# Mutating a minibinder against a tetratricopeptide repeat protein

The target is a tetratricopeptide repeat protein from Acetobacteraceae.

Target sequence: MNYQLSPYHRHFLFPTWIRRIRARKIIRLANQARDARQWSLATENFHEALKQVPHRYDLWVQYGHALKESGLIIDAELSYRIALHGNPECADTYLQLGHVLKLQNRLAEAKAAYQEASRLDPNLSKNI

Starting binder: MSRAERRRRAIEELLAELLRLAQKYASRFGRAVDRAGGGDDRARRRALRRERRRFRRAVRRRERELGLDDFPNTKDVADLVFDIAVQPA

Computed backbone of the complex, before any changes:
């Protein structure tokens, strides 16, 4: 008898610790794809990891990176803003938000995001 | 107002709506599960599918109203935001 359920049923039945166990391999594969600059594969694996552990706001940042490198700039912006919803004082995430805003030619907003990144971590100013 | 500024405002509004809609339909899902007694997996699955579908429809409506219907992968991000609202932390 197969006691494992469909992916949707897993959302209903599995406690948080089981979902974290299931996510560990997926996160490793996502990180390996990212490190190898296989951005489409990284995007797929970060998406699958976030289906298991959507409150991992650090993974929303990594998902944003993979989306940005895949050319999905608006999706990347949304992913970074979700990460900031969960971790609103993360300087690196504001830096990345500035980058995707600049790619969209939203220069005043990019400047504001960079200023917030510098306010939260002054050492980041040399990367702007 | 410039075209770029209108797009900026639309994206900010979409994000705020996305979070609000996810919470709205997650609350409806929770109440449906409570009415079913909590242990009925079929009722839970039906409620989740129903409320996710309603959430997706509401998001698509707001995207159209905001002029953002050219975001081909926004559905994937939106579904993950719904998962934030319905899954335990």
């Amino acid at each position: 008898m197969n006691y494992q359920l469909s992916p949707y049923h897993r959302h209903f039945l599995f406690p948080t610790w089981i979902r974290r166990i299931r996510a560990r391999k997926i996160i490793r594969l996502a990180n390996q794809a990212r490190d190898a600059r296989q951005w489409s594969l990284a995007t797929e694996n970060f998406h699958e990891a976030l289906k298991q552990v959507p409150h991992r706001y650090d993974l929303w940042v990594q998902y944003g990176h993979a989306l940005k490198e895949s050319g999905l700039i608006i999706d990347a912006e949304l992913s970074y803003r979700i990460a900031l919803h969960g971790n609103p004082e993360c300087a690196d995430t504001y830096l990345q938000l500035g980058h995707v805003l600049k790619l969209q030619n939203r220069l005043a907003e990019a400047k504001a995001a960079y200023q917030e990144a510098s306010r939260l971590d002054p050492n980041l100013s040399k990367n702007i | 107002m410039s075209r770029a500024e209108r797009r900026r405002r639309a994206i900010e509004e979409l994000l705020a709506e996305l979070l609000r809609l996810a919470q709205k339909y997650a609350s409806r899902f929770g109440r449906a599960v409570d009415r079913a007694g909590g242990g009925d997996d079929r009722a839970r699955r039906r409620a989740l599918r129903r409320e996710r579908r309603r959430f997706r429809r509401a998001v698509r409506r707001r995207e159209r109203e905001l002029g953002l219907d050219d975001f081909p992968n926004t559905k994937d991000v939106a579904d993950l935001v719904f998962d934030i609202a319905v899954q335990p932390a």

The structures and binding outcomes here are all predictions, with no measurements behind them.

## Round 1: L48F + I84M

L48F + I84M reduces predicted binding relative to the starting design and is dropped. Binder position 48 touches target F12 either way. On helix 3, M84 keeps target P54 and H55 but trades W60 for Y57. That trade may be the cost, though neither mutation is tested alone.

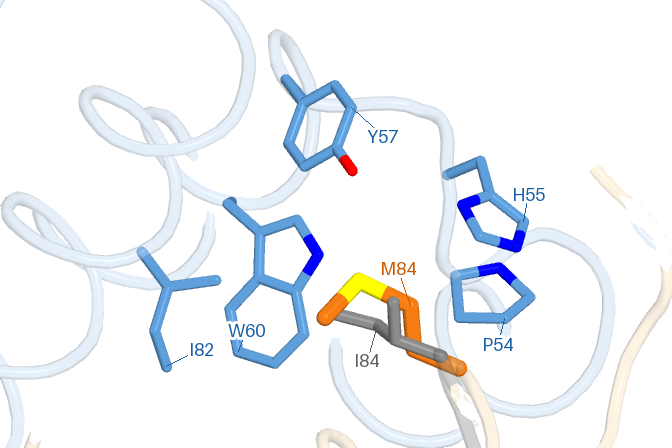
I84M, with the old side chain gray, the new one orange, and target P54, H55, Y57 and W60 blue. The close-ups each come from a single predicted structure, whose polar contacts are dashed; the description keeps to bonds found in a majority of the models.

## Round 2: R8E + L80I + V81I + A89V

This variant is predicted to bind far less strongly and is discarded. It cannot be placed reliably on the target, so only the old contacts offer clues. R8E turns a salt bridge with target E109 into likely repulsion, while L80I reshapes a side chain nestled among target H47, L50, K51, W60 and Y63.

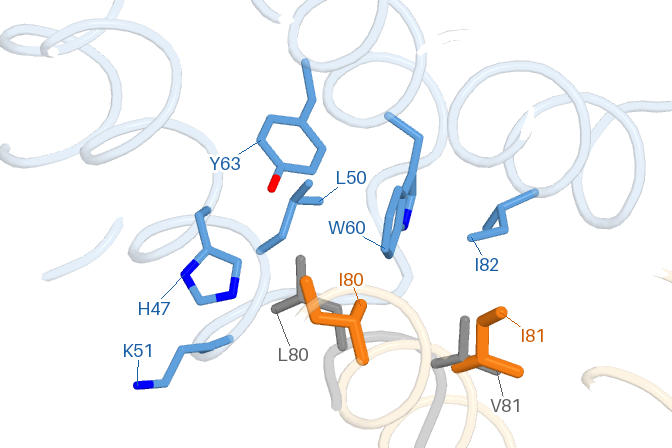
L80I and V81I with target H47, L50, K51, W60, Y63 and I82.

## Round 3: L48H + R56M + V81A + Q87R

The modelled interface is far worse with these mutations, so none is kept. No dependable pose emerges. Binder Q87 originally hydrogen-bonds to target R19, which an arginine could repel, and V81A shortens the side chain meeting target I82. Either could contribute.

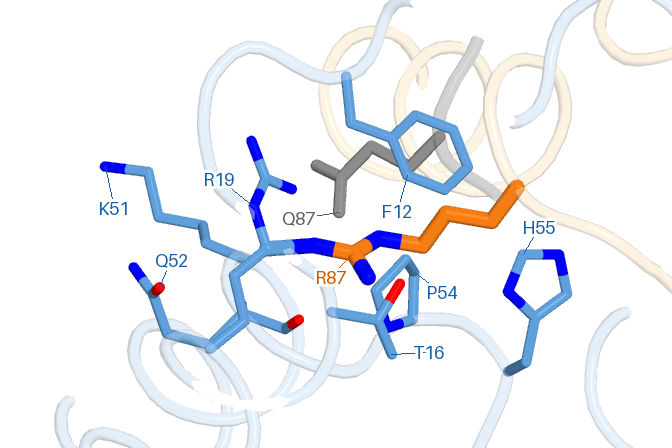
Q87R with target R19, K51, P54 and H55.

## Round 4: R7H + R8K + L80N + I84V

These mutations sharply reduce predicted binding, and the starting design stays. The binder's placement is again uncertain. L80N is a plausible culprit, since a polar amide should poorly replace leucine against target L50, W60 and Y63, but its effect is not isolated.

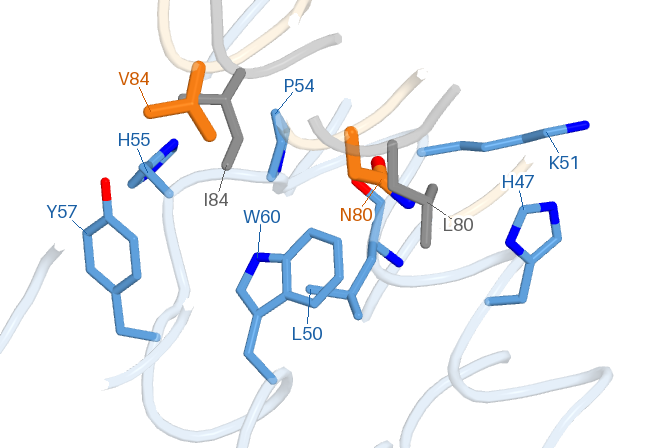
L80N and I84V with target H47, L50, P54, H55 and W60.

## Round 5: V77I

V77I is predicted to bind more strongly and becomes the best design so far. On binder helix 3, valine only grazes target W60, Y63, D75 and L78, whereas isoleucine rests steadily against D75 and L78. The extra carbon probably fills a small gap.

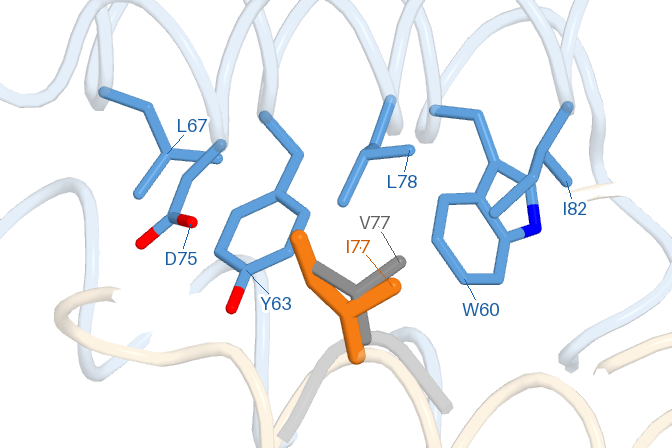
V77I with target W60, Y63, D75 and L78.

## Round 6: R8M + L15K + Q23R + L80H

The computed interface is far worse than with V77I alone, so this set is dropped. Without a trustworthy pose, the causes are guesses. R8M removes the charge paired with target E109, L15K puts a positive charge near target R81, and L80H brings a polar ring to a largely hydrophobic site.

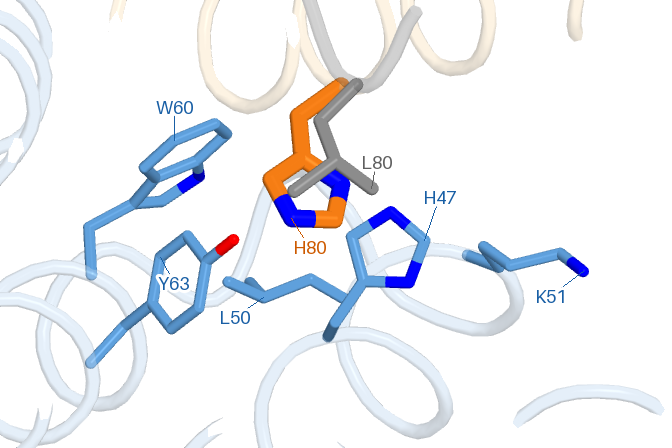
L80H laid onto the earlier design's pose, with target H47, L50, K51, W60 and Y63.

## Round 7: A26G

A26G does essentially nothing to predicted binding and is not kept. Neither residue at this helix 1 position makes steady contact with the target. Binder R44 loses its contact with target L13, apparently at little cost.

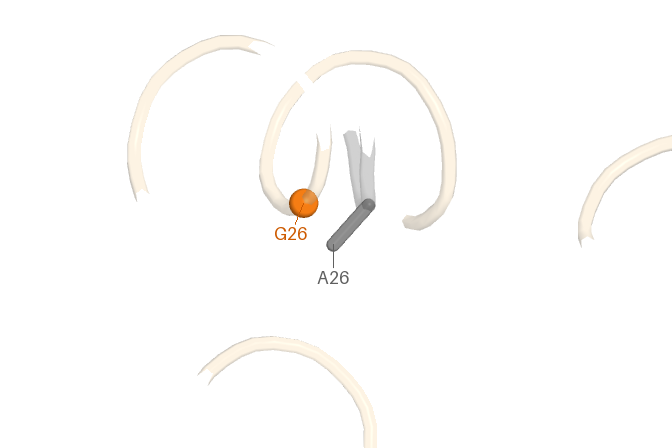
A26G, with no target residue close enough to draw.

## Round 8: E63A + N73K

E63A + N73K is expected to bind more strongly, and both mutations join V77I. Binder N73 meets only target D75, while K73 also lies against L67 and L72 and makes a backbone hydrogen bond to D75. Binder T74 gains hydrogen bonding to that aspartate too.

Lysine plausibly suits this spot, with a long hydrocarbon stem for the leucines and a positive charge near the acid. Binder position 63 makes no steady contact, though an indirect contribution remains possible.

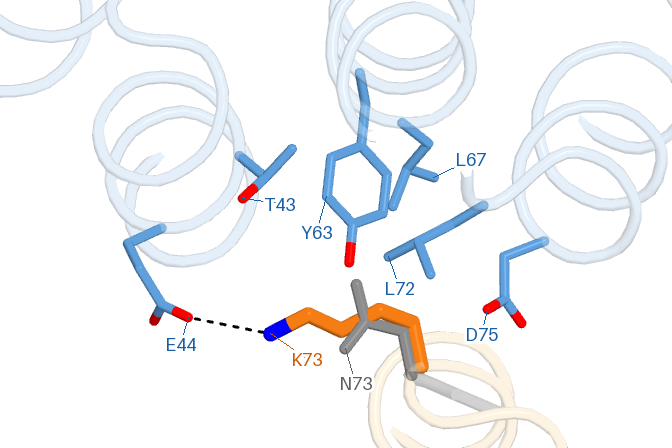
N73K with target L67, L72 and D75.

## Round 9: R7M + R8K + L19H + I84Q

The predicted interface improves, and all four mutations carry forward. Binder Q84 gives up isoleucine's contact with target W60 but hydrogen-bonds to target Y57 and the P54 backbone, suggesting that this site has polar partners for an amide.

On helix 1, M7 settles against target R106, K8 touches target E109 without the former salt bridge, and H19 stays on target H85. Binder L14 and L15 gain contact with target L78, and binder E12 no longer sits near the like-charged E109. The credit cannot be assigned to any one mutation.

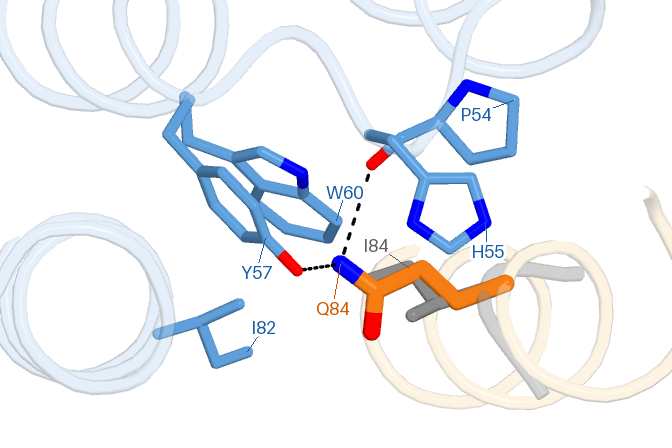
I84Q with target P54, H55, Y57 and W60.

## Round 10: K8M + H19F + L48I + P88F

This set greatly reduces predicted binding and is discarded. It yields no reliable pose. K8M removes a positive charge beside target E109, and H19F enlarges the ring at target H85. P88F may loosen the tail whose backbone hydrogen-bonds to target R19.

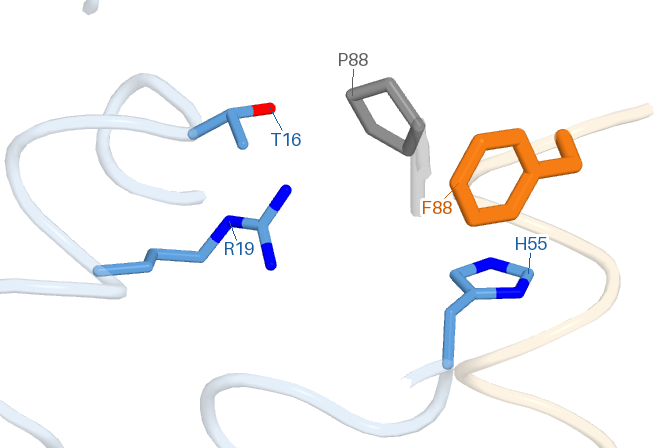
P88F laid onto the earlier design's pose, with target T16, R19 and H55.

## Round 11: I11A + L15F + D41F + F71W

This variant is computed to bind far less strongly than the best design so far and is dropped. The larger rings do add contacts: F15 reaches target H85 and W71 reaches target L78. However, A11 loses isoleucine's hold on target E77 and L78. Hydrogen bonds from binder K73 to target D75 and binder Q84 to target Y57 also vanish. The added bulk seemingly cannot replace the original fit.

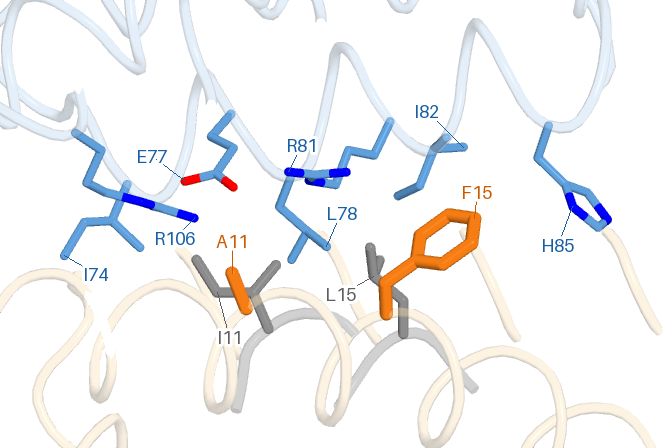
L15F and I11A with target E77, L78, R81, I82 and H85.

## Round 12: H19E + R44Q

With H19E + R44Q, the modelled interface binds about the same, so neither is adopted. E19 only brushes target H85, and Q44 loses arginine's contacts with target H11 and F12. Elsewhere, binder L80 gains target Y63 while binder V81 loses target I82. The lost contacts appear to be either minor or offset.

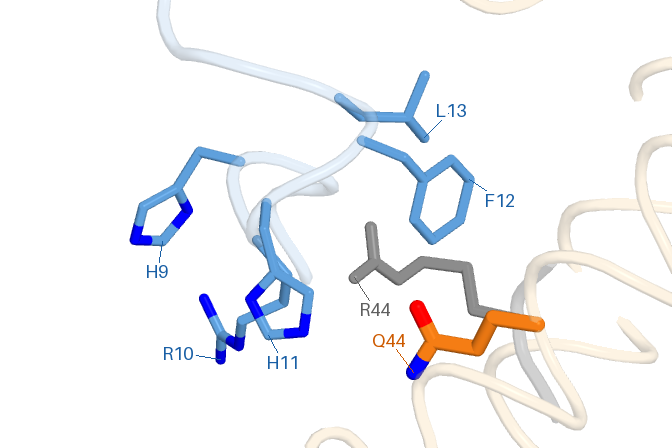
R44Q with target H11, F12 and L13.

## Round 13: L14A + L15M

L14A + L15M cuts predicted binding steeply and is rejected. M15 still meets target L78, R81 and I82, but A14 no longer reaches L78, and binder Q84 loses its hydrogen bond to target Y57. Reduced hydrophobic cover on L78 is a reasonable explanation, although the methionine could also matter.

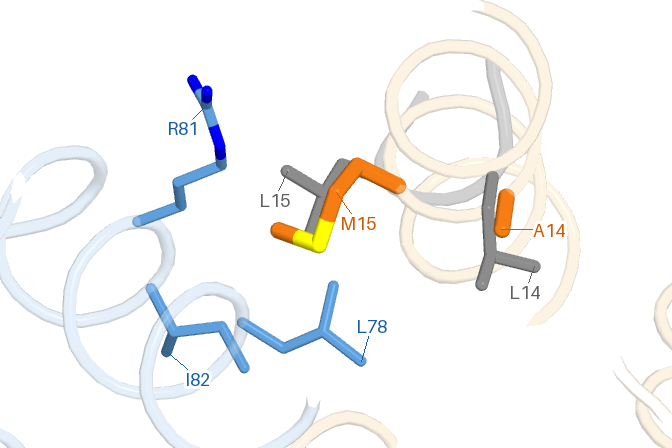
L15M and L14A with target L78, R81 and I82.

## Round 14: Q87T

Q87T is predicted to bind about as strongly as the best design so far, which stays unchanged. Threonine keeps contact with target R19 and P54 and the backbone hydrogen bond to H55. Glutamine's hydrogen bonds to target R19 and the K51 backbone disappear, so they seem dispensable.

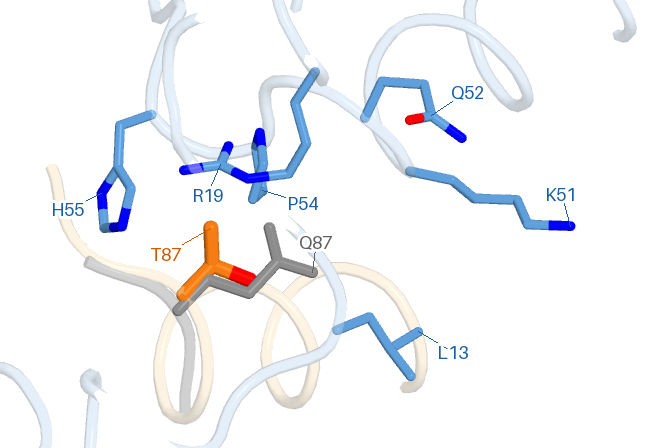
Q87T with target R19, K51, P54 and H55.

## Round 15: G38P

The computed interface binds no differently with G38P, and glycine stays. This binder loop position has no steady target contact before or after. A new contact between binder Q87 and target F12 brings no evident benefit.

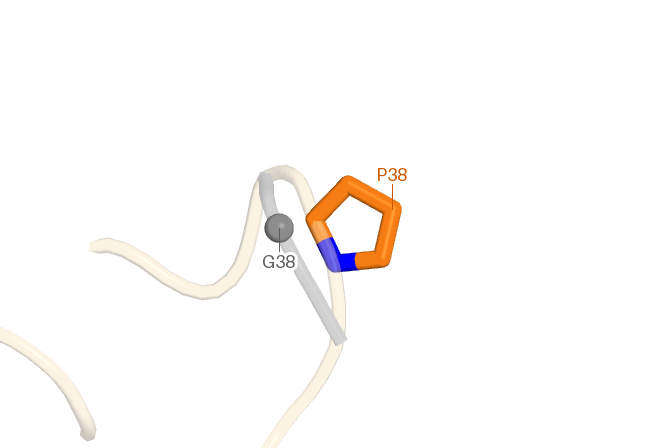
G38P, with no target residue near enough to show.

## Round 16: I77V

The reversion I77V reduces predicted binding, so I77 stays. Steady packing against target D75 and L78 gives way to glancing contacts. Binder L14 also loses target L78, and binder K73 loses target L67. Together with round 5, this suggests isoleucine helps seat the surrounding interface.

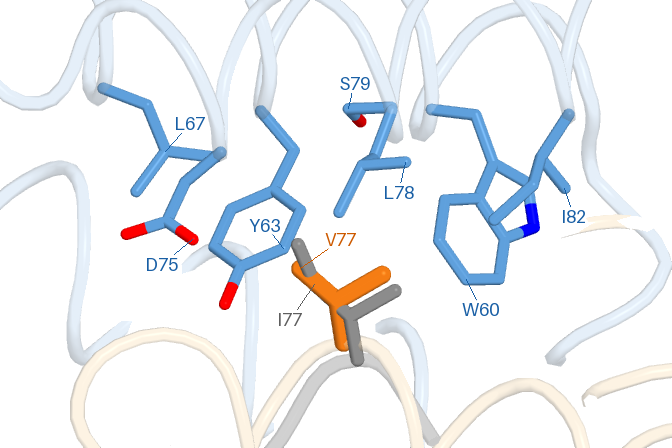
I77V with target W60, Y63, L67, D75 and L78.

## Round 17: L48Y + I77V

L48Y + I77V is expected to bind less strongly and is not kept. Where L48 has no steady contact, Y48 hydrogen-bonds to target H11 and leans on F12. But V77 again fits loosely, and binder R45 approaches the like-charged target R10. Whatever tyrosine adds, it apparently does not offset the reversion.

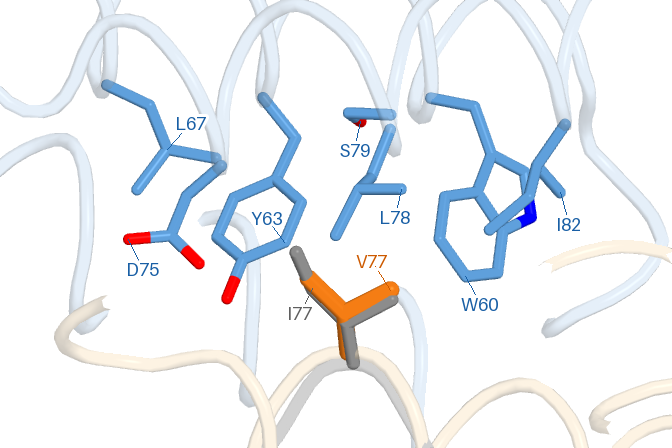
I77V with target W60, Y63, D75, L78 and I82.

## The final design and what the target wants

The best design overall comes from round 9. It carries R7M + R8K + L19H + E63A + N73K + V77I + I84Q and is predicted to bind far better than the start, with a confidently modelled interface.

Final binder: MSRAERMKRAIEELLAELHRLAQKYASRFGRAVDRAGGGDDRARRRALRRERRRFRRAVRRRARELGLDDFPKTKDIADLVFDQAVQPA

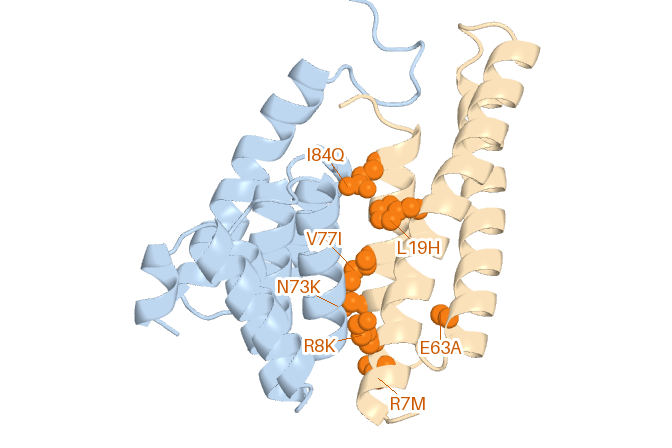
The final complex, with the target pale blue, the binder pale orange, and side chains that differ from the start as orange spheres.

The predictions favor close aliphatic packing around target L78. Isoleucine over valine at binder position 77 has the cleanest support, being tested alone in both directions. Binder I11, L14 and L15 cover the same patch, while L80 sits against target H47, L50, K51 and W60. Every variant altering one of those four binder residues fares far worse, though always with other mutations present.

Around this core, the predictions favor long side chains with polar ends: lysine at binder position 73 beside target L67, L72 and D75, and glutamine at 84 for target Y57 and the P54 backbone. Both arrive in combinations, so their individual value is inferred.

The modelled results argue against shrinking the core residues, putting polar groups at binder position 80, or removing the positive charge facing target E109. They also give little reason to chase extra contacts around target H11 and F12, which come and go with no clear benefit.